# Reading an interface: a minibinder against the phosphodiesterase CpdA

The target is the 3',5'-cyclic adenosine monophosphate phosphodiesterase CpdA from Thermaceae, and the starting design is a 66-residue minibinder. All structures and outcomes here come from computation, not from experiment.

Target sequence: MRIAVFSDIHGNLAALEAVLADLEDIRPDIVVVNGDLINRGPQNQEVIERLWEMPYRFTLGNHDDLVVKWRSQHESLKSLFDDPFFGATGWSAARLDKPHLDWLAALPHEVHLEALALRITHGSPRHYREGYDERLSEEALEQIIGAYPARYLVGSHTHRPYTRQHNGTMVWNTGAVGAPFNGDVRAQYLVLEVSDETLVPHFRQVEYDLEATLKAFRDSGMLEEGGLSAEIFYYETQNARSMLVPFWLWTQAQKRPLDKASWEAFRKADPERFVRSG

Starting design: MDIKVEILEIELDEEDEVYRVRFRFEEDGKSFIRTMYFDAEDYVGMDREEVKEEIEEEVKEAYDFR

Backbone model:
């Protein structure tokens, strides 16, 4: 039995199609789409439409929920509607149809395969904004396992593949299909193989037509209408590197505003971040 | 069930790009100290009070699923 888990597509249709083509060779028995189907990228409706009638399981990611709440003018987002770092989110929300938003809003937080002692959540079982990677302390992981017993914990959200063992529990992070942050532009996902009553992880990296994705950013209107955050997401996708938080911290250190002039200065100050390896 | 959450400390770790959150929660008359980690990306552009309010709600949500 094989279980495919992929996540963080973020409106990157070309990356999604490459993963789906890779699955034709793997022929998984179960497919889990582990949240963040949308936002950060230009082809959100296309990604939903490619997936929502498939015999797959889904979880709700933090960006899926953000866009749904944005479209409904949810009170919890009131301070963010005029925030320049949310222009791309506003663009994304305006371009989704009500049936797609309702479908996203109904997604569960967890896929629990009890027969395998496997819990699959976008972040941690505690919250979709808490991710598994080297930044999570031993103490925090003990608290998660104590509250949510499992032999296998799978998460996503951080856009970085990860493996860790803690007291007989295996913890895996799928990485990202559409927006990797580990310097590798290939679409990244996880296949779990059942062997002798254990799960064996296979981390996959799939080449895709990145230029088609970058063209979609330019041609969809996202770069023109999504403001500074859309431009930042374009460069993150192009280079497979996180740029939003490093830019923000840099503006704090430089005592600069969060604006386009500062972004241009940041790009000149940290040129290596804007060059792909190889 | 009456679960009370009190934020004890919120620290932005700039190197790791996370908010480290220490909090106390009370359940059935017992008090526990826990730590949660949130990616800083979700809070970019918020001031300190906005971050505190958002994190407090998110910690409460995490313990509502117990």
């Amino acid at each position: 039995m094989r279980i495919a888990v992929f996540s963080d597509i973020h409106g990157n249709l070309a990356a999604l199609e490459a993963v789906l083509a890779d699955l034709e060779d793997i022929r998984p028995d179960i497919v889990v789409v582990n949240g963040d189907l949308i936002n950060r990228g230009p082809q959100n409706q296309e990604v939903i439409e490619r997936l929502w009638e498939m015999p797959y399981r889904f979880t709700l990611g933090n960006h899926d929920d953000l866009v749904v709440k944005w479209r409904s003018q949810h009170e919890s987002l009131k301070s963010l509607f005029d925030d320049p770092f949310f222009g791309a989110t506003g663009w994304s929300a305006a371009r989704l149809d009500k049936p797609h938003l309702d479908w996203l809003a109904a997604l569960p937080h967890e896929v629990h395969l009890e027969a395998l002692a496997l819990r699959i959540t976008h972040g941690s079982p505690r919250h979709y904004r808490e991710g598994y990677d080297e930044r999570l302390s031993e103490e925090a992981l003990e608290q998660i396992i104590g509250a949510y017993p499992a032999r296998y914990l799978v998460g996503s959200h951080t856009h970085r593949p990860y493996t860790r063992q803690h007291n007989g529990t295996m913890v895996w992070n799928t990485g990202a299909v559409g927006a990797p942050f580990n310097g590798d532009v290939r679409a990244q996902y996880l296949v779990l193989e059942v062997s002798d009553e254990t799960l064996v992880p296979h981390f996959r990296q799939v080449e895709y037509d990145l230029e088609a994705t970058l063209k979609a950013f330019r041609d969809s209107g996202m770069l023109e209408e999504g403001g500074l955050s859309a431009e930042i997401f374009y460069y993150e996708t192009q280079n497979a590197r996180s740029m939003l938080v490093p830019f923000w911290l840099w503006t704090q250190a430089q005592k600069r505003p969060l604006d386009k002039a500062s972004w241009e200065a940041f790009r000149k100050a940290d040129p290596e971040r804007f060059v792909r390896s190889g | 069930m009456d679960i009370k959450v009190e934020i004890l400390e919120i620290e932005l770790d700039e190197e790791d790009e996370v908010y480290r959150v220490r909090f106390r929660f009370e359940e059935d008359g017992k008090s526990f100290i826990r730590t949660m980690y949130f990616d800083a990306e979700d809070y970019v552009g918020m001031d300190r009070e906005e971050v505190k309010e958002e994190i407090e709600e998110e910690v409460k949500e995490a313990y509502d699923f117990r």

The binder's third strand lies along the target, making backbone hydrogen bonds to target Arg126, Glu130 and Gln143. Binder Asp42, Glu54 and Glu58 form salt bridges with target Arg129, while binder Asp39 pairs with target Arg135 and binder Glu41 with target Arg40. Binder Val44 rests against target Phe85, Leu244, Val245 and Trp248.

Each trial makes one mutation in the running best, which begins as the starting design.

## Trial 1: Tyr43 to Gln

Binder Tyr43, in a loop, only grazes target Arg129. With Gln, the prediction is essentially unchanged, and Tyr stays.

Gln43 hydrogen-bonds to Arg129, and binder Glu58 gains a hydrogen bond to target His127. Among other shifts, binder Asp39 loses its salt bridge with target Arg135. The gains and losses may cancel.

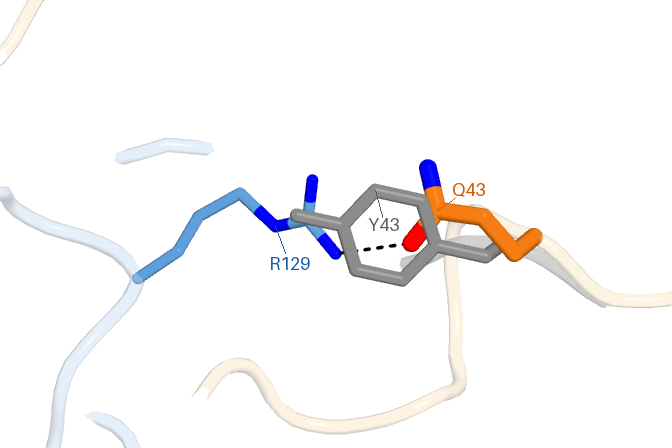
Binder Tyr43 to Gln beside target Arg129, with the old side chain gray, the new one orange and target residues blue. Dashes in these pictures mark polar contacts in a single prediction; the description keeps to bonds found in a majority of the models.

## Trial 2: Asp42 to Trp

In the same loop, binder Asp42 hydrogen-bonds to target Asn62 and both packs and pairs with target Arg129. The mutant comes out about level and is not kept.

Trp42 gives up the polar bonds but packs against target Leu66 and Arg129. Its broad ring plausibly makes up for the lost charge pairing.

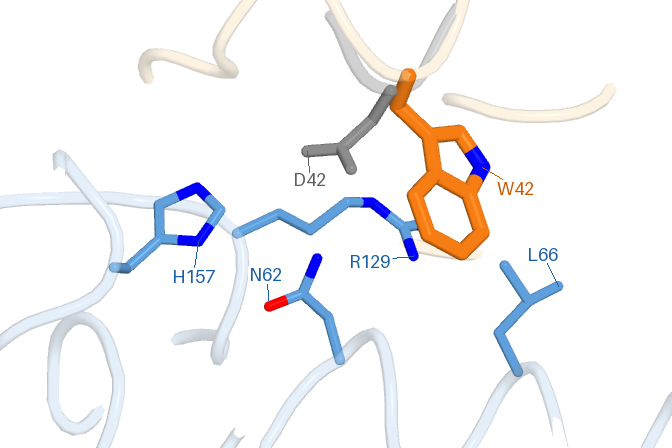
Binder Asp42 to Trp, with target Asn62, Leu66, Arg129 and His157.

## Trial 3: Glu58 to Asp

Binder Glu58, on the helix, lies against target His127 and Arg129 and forms a salt bridge with the arginine. The modelled interaction gets much stronger, and this becomes the running best.

Asp58 keeps those contacts and adds a hydrogen bond to His127. Glu58 made such a bond in trial 1 without a net benefit, so the bond alone is a doubtful explanation. The shorter, less flexible side chain may simply hold its charge in a better place.

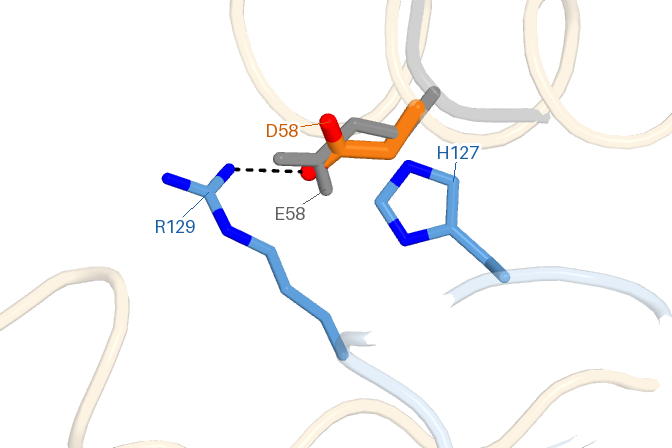
Binder Glu58 to Asp, with target His127 and Arg129.

## Trial 4: Tyr37 to Asp

On the third strand, binder Tyr37 packs against target Leu136, Ser137 and Ala140. It also hydrogen-bonds to Ser137 and, through the backbone, to target Glu130. Asp comes out ahead in the prediction and joins Asp58 in the running best.

Asp37 keeps the Glu130 bond and the Leu136 contact, and now bonds to both the side chain and the backbone of Ser137. Nearby, binder Arg20 gains a hydrogen bond to the backbone of target Arg135, while binder Glu17 loses one. A compact carboxylate is a good hydrogen-bond acceptor, and probably suits Ser137 better than a bulky ring does.

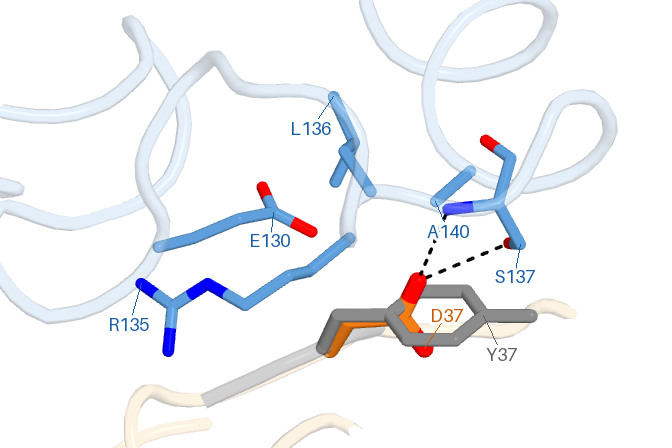
Binder Tyr37 to Asp, with target Glu130, Arg135, Leu136, Ser137 and Ala140.

## Trial 5: Phe38 to Ser

The next binder residue, Phe38, rests on target His127 and Arg129. Ser weakens the modelled interaction, so Phe remains.

Ser38 hardly reaches Arg129, and binder Asp42 loses a hydrogen bond to target His157. New contacts between the binder's C-terminal end and target Ala147 and Tyr148 do not compensate. Removing the ring likely leaves a gap in the interface.

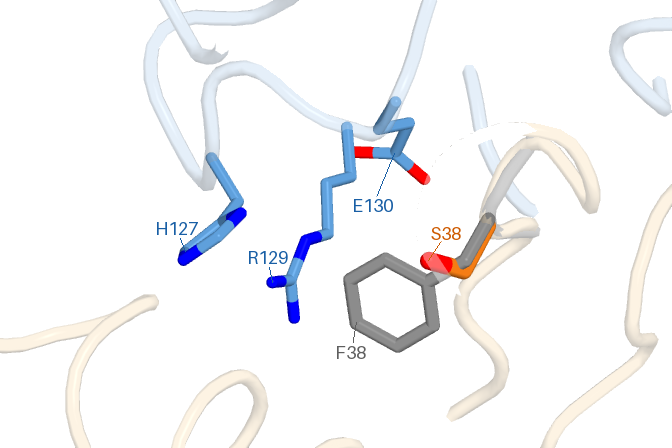
Binder Phe38 to Ser, with target His127, Arg129 and Glu130.

## Trial 6: Phe65 to Ile

Near the end of the helix, binder Phe65 touches target His109. Ile makes no real difference to the prediction and is set aside.

Ile65 has no lasting contact with the target, which suggests that the His109 contact contributes little.

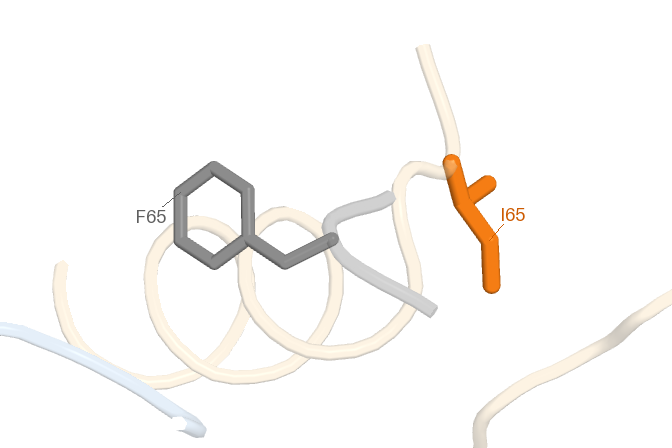
Binder Phe65 to Ile, with the old binder laid onto the new pose and no target residue near enough to draw.

## Trial 7: Phe65 to Tyr

This mutation adds a hydroxyl to the binder ring that meets target His109. The modelled interaction holds steady, and the running best stands.

Tyr65 packs there as Phe does. Binder Asp58 loses its hydrogen bond to target His127 at no evident cost, another sign that this bond alone does not explain trial 3.

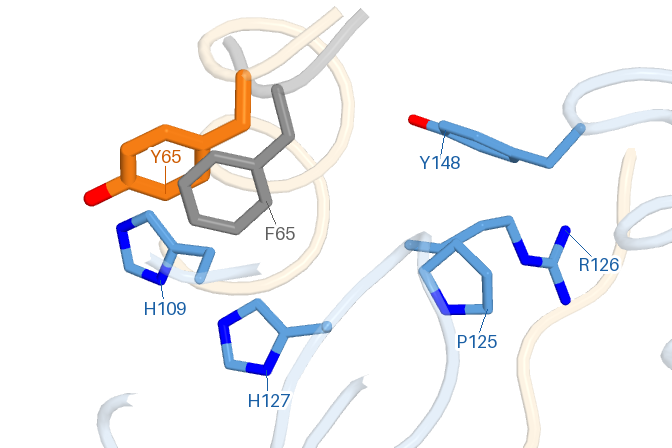
Binder Phe65 to Tyr, with target His109, Pro125, Arg126, His127 and Tyr148.

## Trial 8: Glu54 to Asp

Binder Glu54, a helical turn from Asp58, packs against target Arg129 and forms a salt bridge with it. The prediction barely moves, and Glu is retained.

Asp54 loses the packing but keeps the salt bridge, so either length seems adequate here. The shortening that helps at position 58 is evidently no general rule.

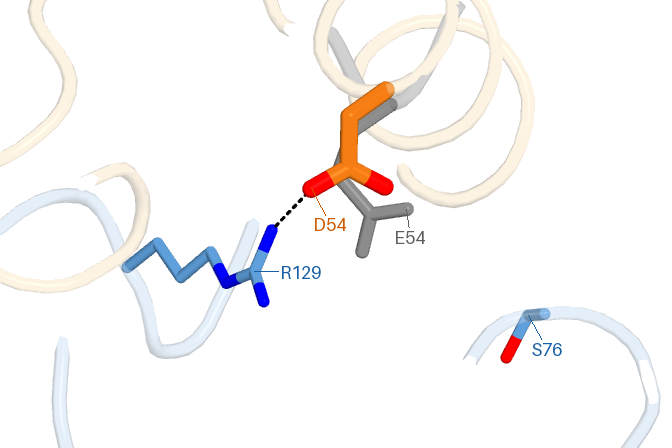
Binder Glu54 to Asp, with target Ser76 and Arg129.

## Trial 9: Phe65 to Ser

Here a small polar side chain replaces the binder ring against target His109. The design comes out neither ahead nor behind in the prediction, and Phe stays.

Ser65 only brushes target Tyr148. The same mutation is costly at position 38, so a ring's value appears to depend on where it sits.

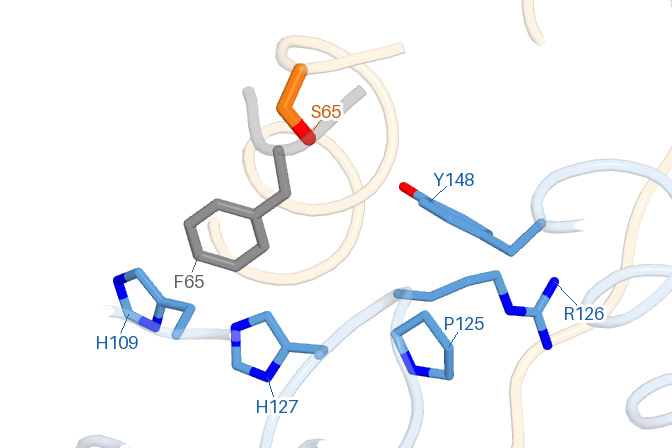
Binder Phe65 to Ser, with target His109, Pro125, Arg126, His127 and Tyr148.

## Trial 10: Tyr19 to Val

Binder Tyr19, on the second strand, makes glancing contact with target Trp248. Val leaves the modelled interaction much as it was and is not adopted.

Val19 has no steady target contact, but there was probably little to lose. Elsewhere, binder Glu17 regains its backbone bond to target Arg135, and binder Asp58 loses its bond to target His127.

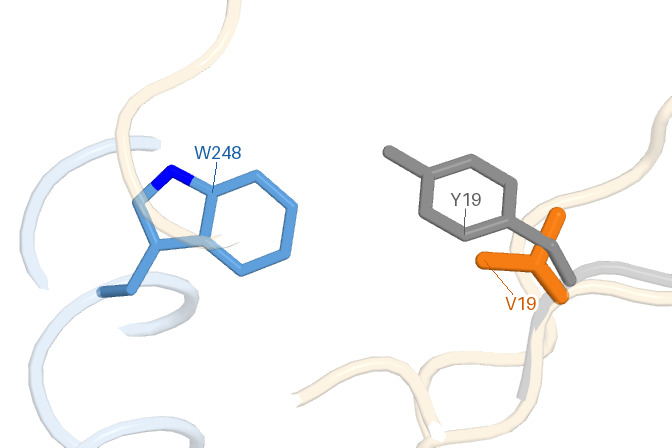
Binder Tyr19 to Val, with target Trp248.

## Trial 11: Asp37 to Ser

Binder Asp37 hydrogen-bonds to target Ser137 and Glu130 and packs against target Leu136. With Ser, the design falls behind in the prediction, so Asp is kept.

Only the backbone bond to Glu130 survives. This suggests that the gain in trial 4 comes from the carboxylate's contacts, and not merely from removing a large ring.

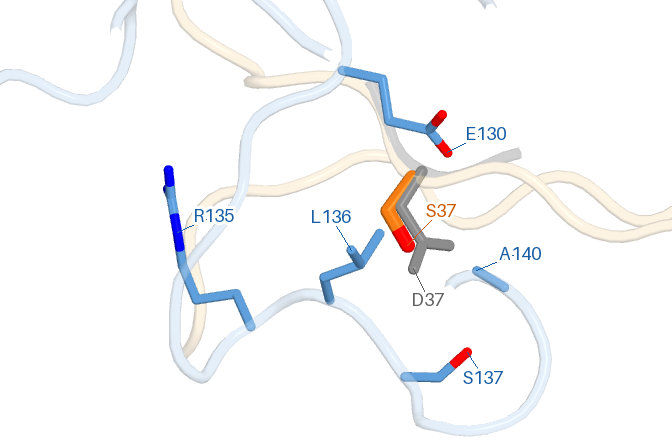
Binder Asp37 to Ser, with target Glu130, Arg135, Leu136, Ser137 and Ala140.

## Trial 12: Phe65 to Met

A flexible nonpolar chain replaces binder Phe65 beside target His109. The two designs come out about even in the prediction, and the running best is unchanged.

Met65 also packs on His109. Variants with and without this contact fare alike, so the position seems peripheral.

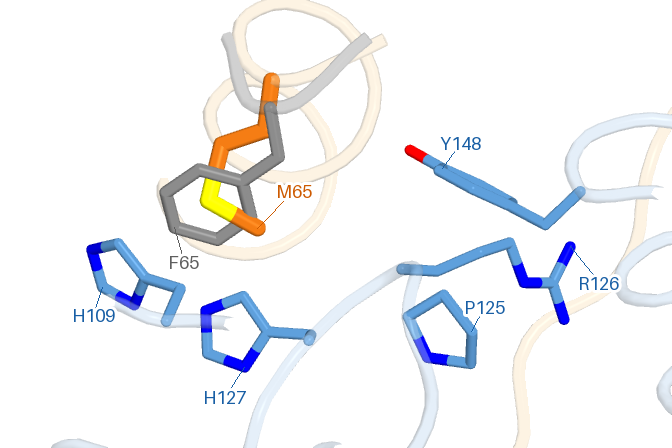
Binder Phe65 to Met, with target His109, Pro125, Arg126, His127 and Tyr148.

## Trial 13: Ile33 to Asn

Binder Ile33, on the third strand, scarcely meets target Gln143. Asn has no clear effect on the modelled interaction and is not carried forward.

Its contact with Gln143 is just as faint, which probably explains why the change in polarity matters so little.

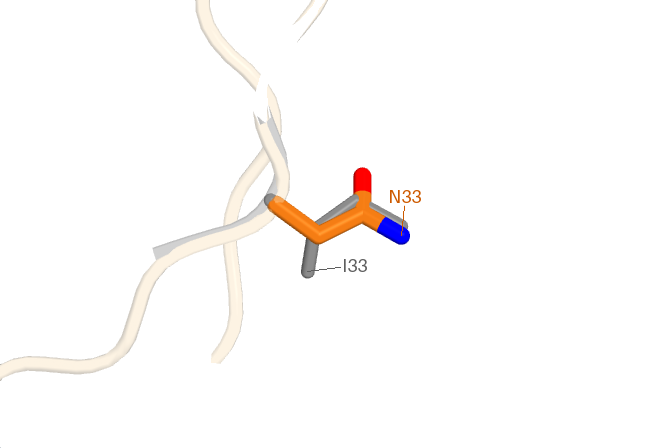
Binder Ile33 to Asn, with no target residue close enough to be drawn.

## Trial 14: Phe38 to Leu

Leu replaces the binder ring that lies on target His127 and Arg129. The prediction stays roughly the same, and Phe is retained.

Leu38 packs against target Arg129 and Glu130, and binder Arg66 gains contact with target Tyr148. Together with the Ser result, this suggests that position 38 needs nonpolar bulk, though not necessarily a ring.

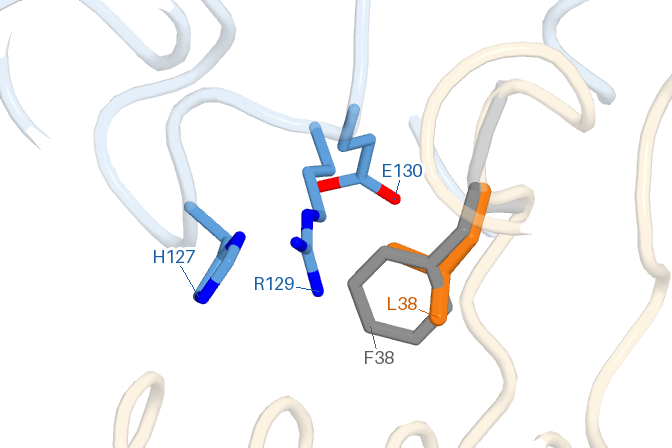
Binder Phe38 to Leu, with target His127, Arg129 and Glu130.

## What this target wants

The best design carries Glu58 to Asp and Tyr37 to Asp. It comes out far ahead of the start in the prediction, with a confidently modelled interface.

Final design: MDIKVEILEIELDEEDEVYRVRFRFEEDGKSFIRTMDFDAEDYVGMDREEVKEEIEEDVKEAYDFR

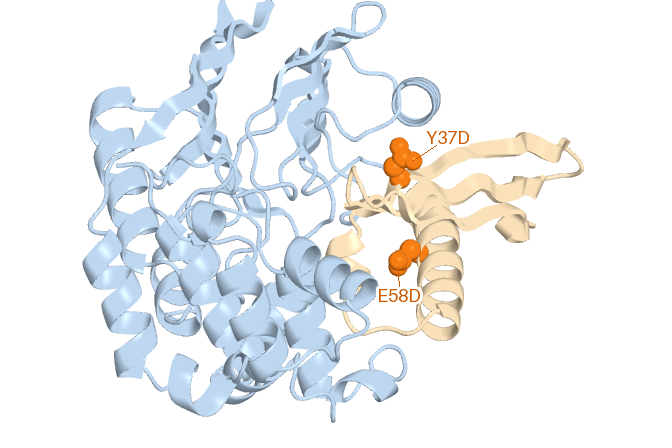
The whole final complex, with the target pale blue, the binder pale orange and the side chains that differ from the start as orange spheres.

The predictions favor a binder that engages the target's stretch from Arg126 to Ser137. At binder position 58, they strongly prefer Asp to Glu against target His127 and Arg129. At position 37, they favor Asp, which bonds to target Ser137. At position 38, they favor a sizeable nonpolar side chain, Phe or Leu, against Arg129. Ser is best avoided at both 37 and 38.

Other binder positions allow more choice: 54 accepts either acid, 42 accepts Asp or Trp, and 19, 33, 43 and 65 are indifferent to the mutations tried. The third strand's backbone bonds and the nonpolar contacts of binder Val44 persist in the final model, although no trial isolates their contribution.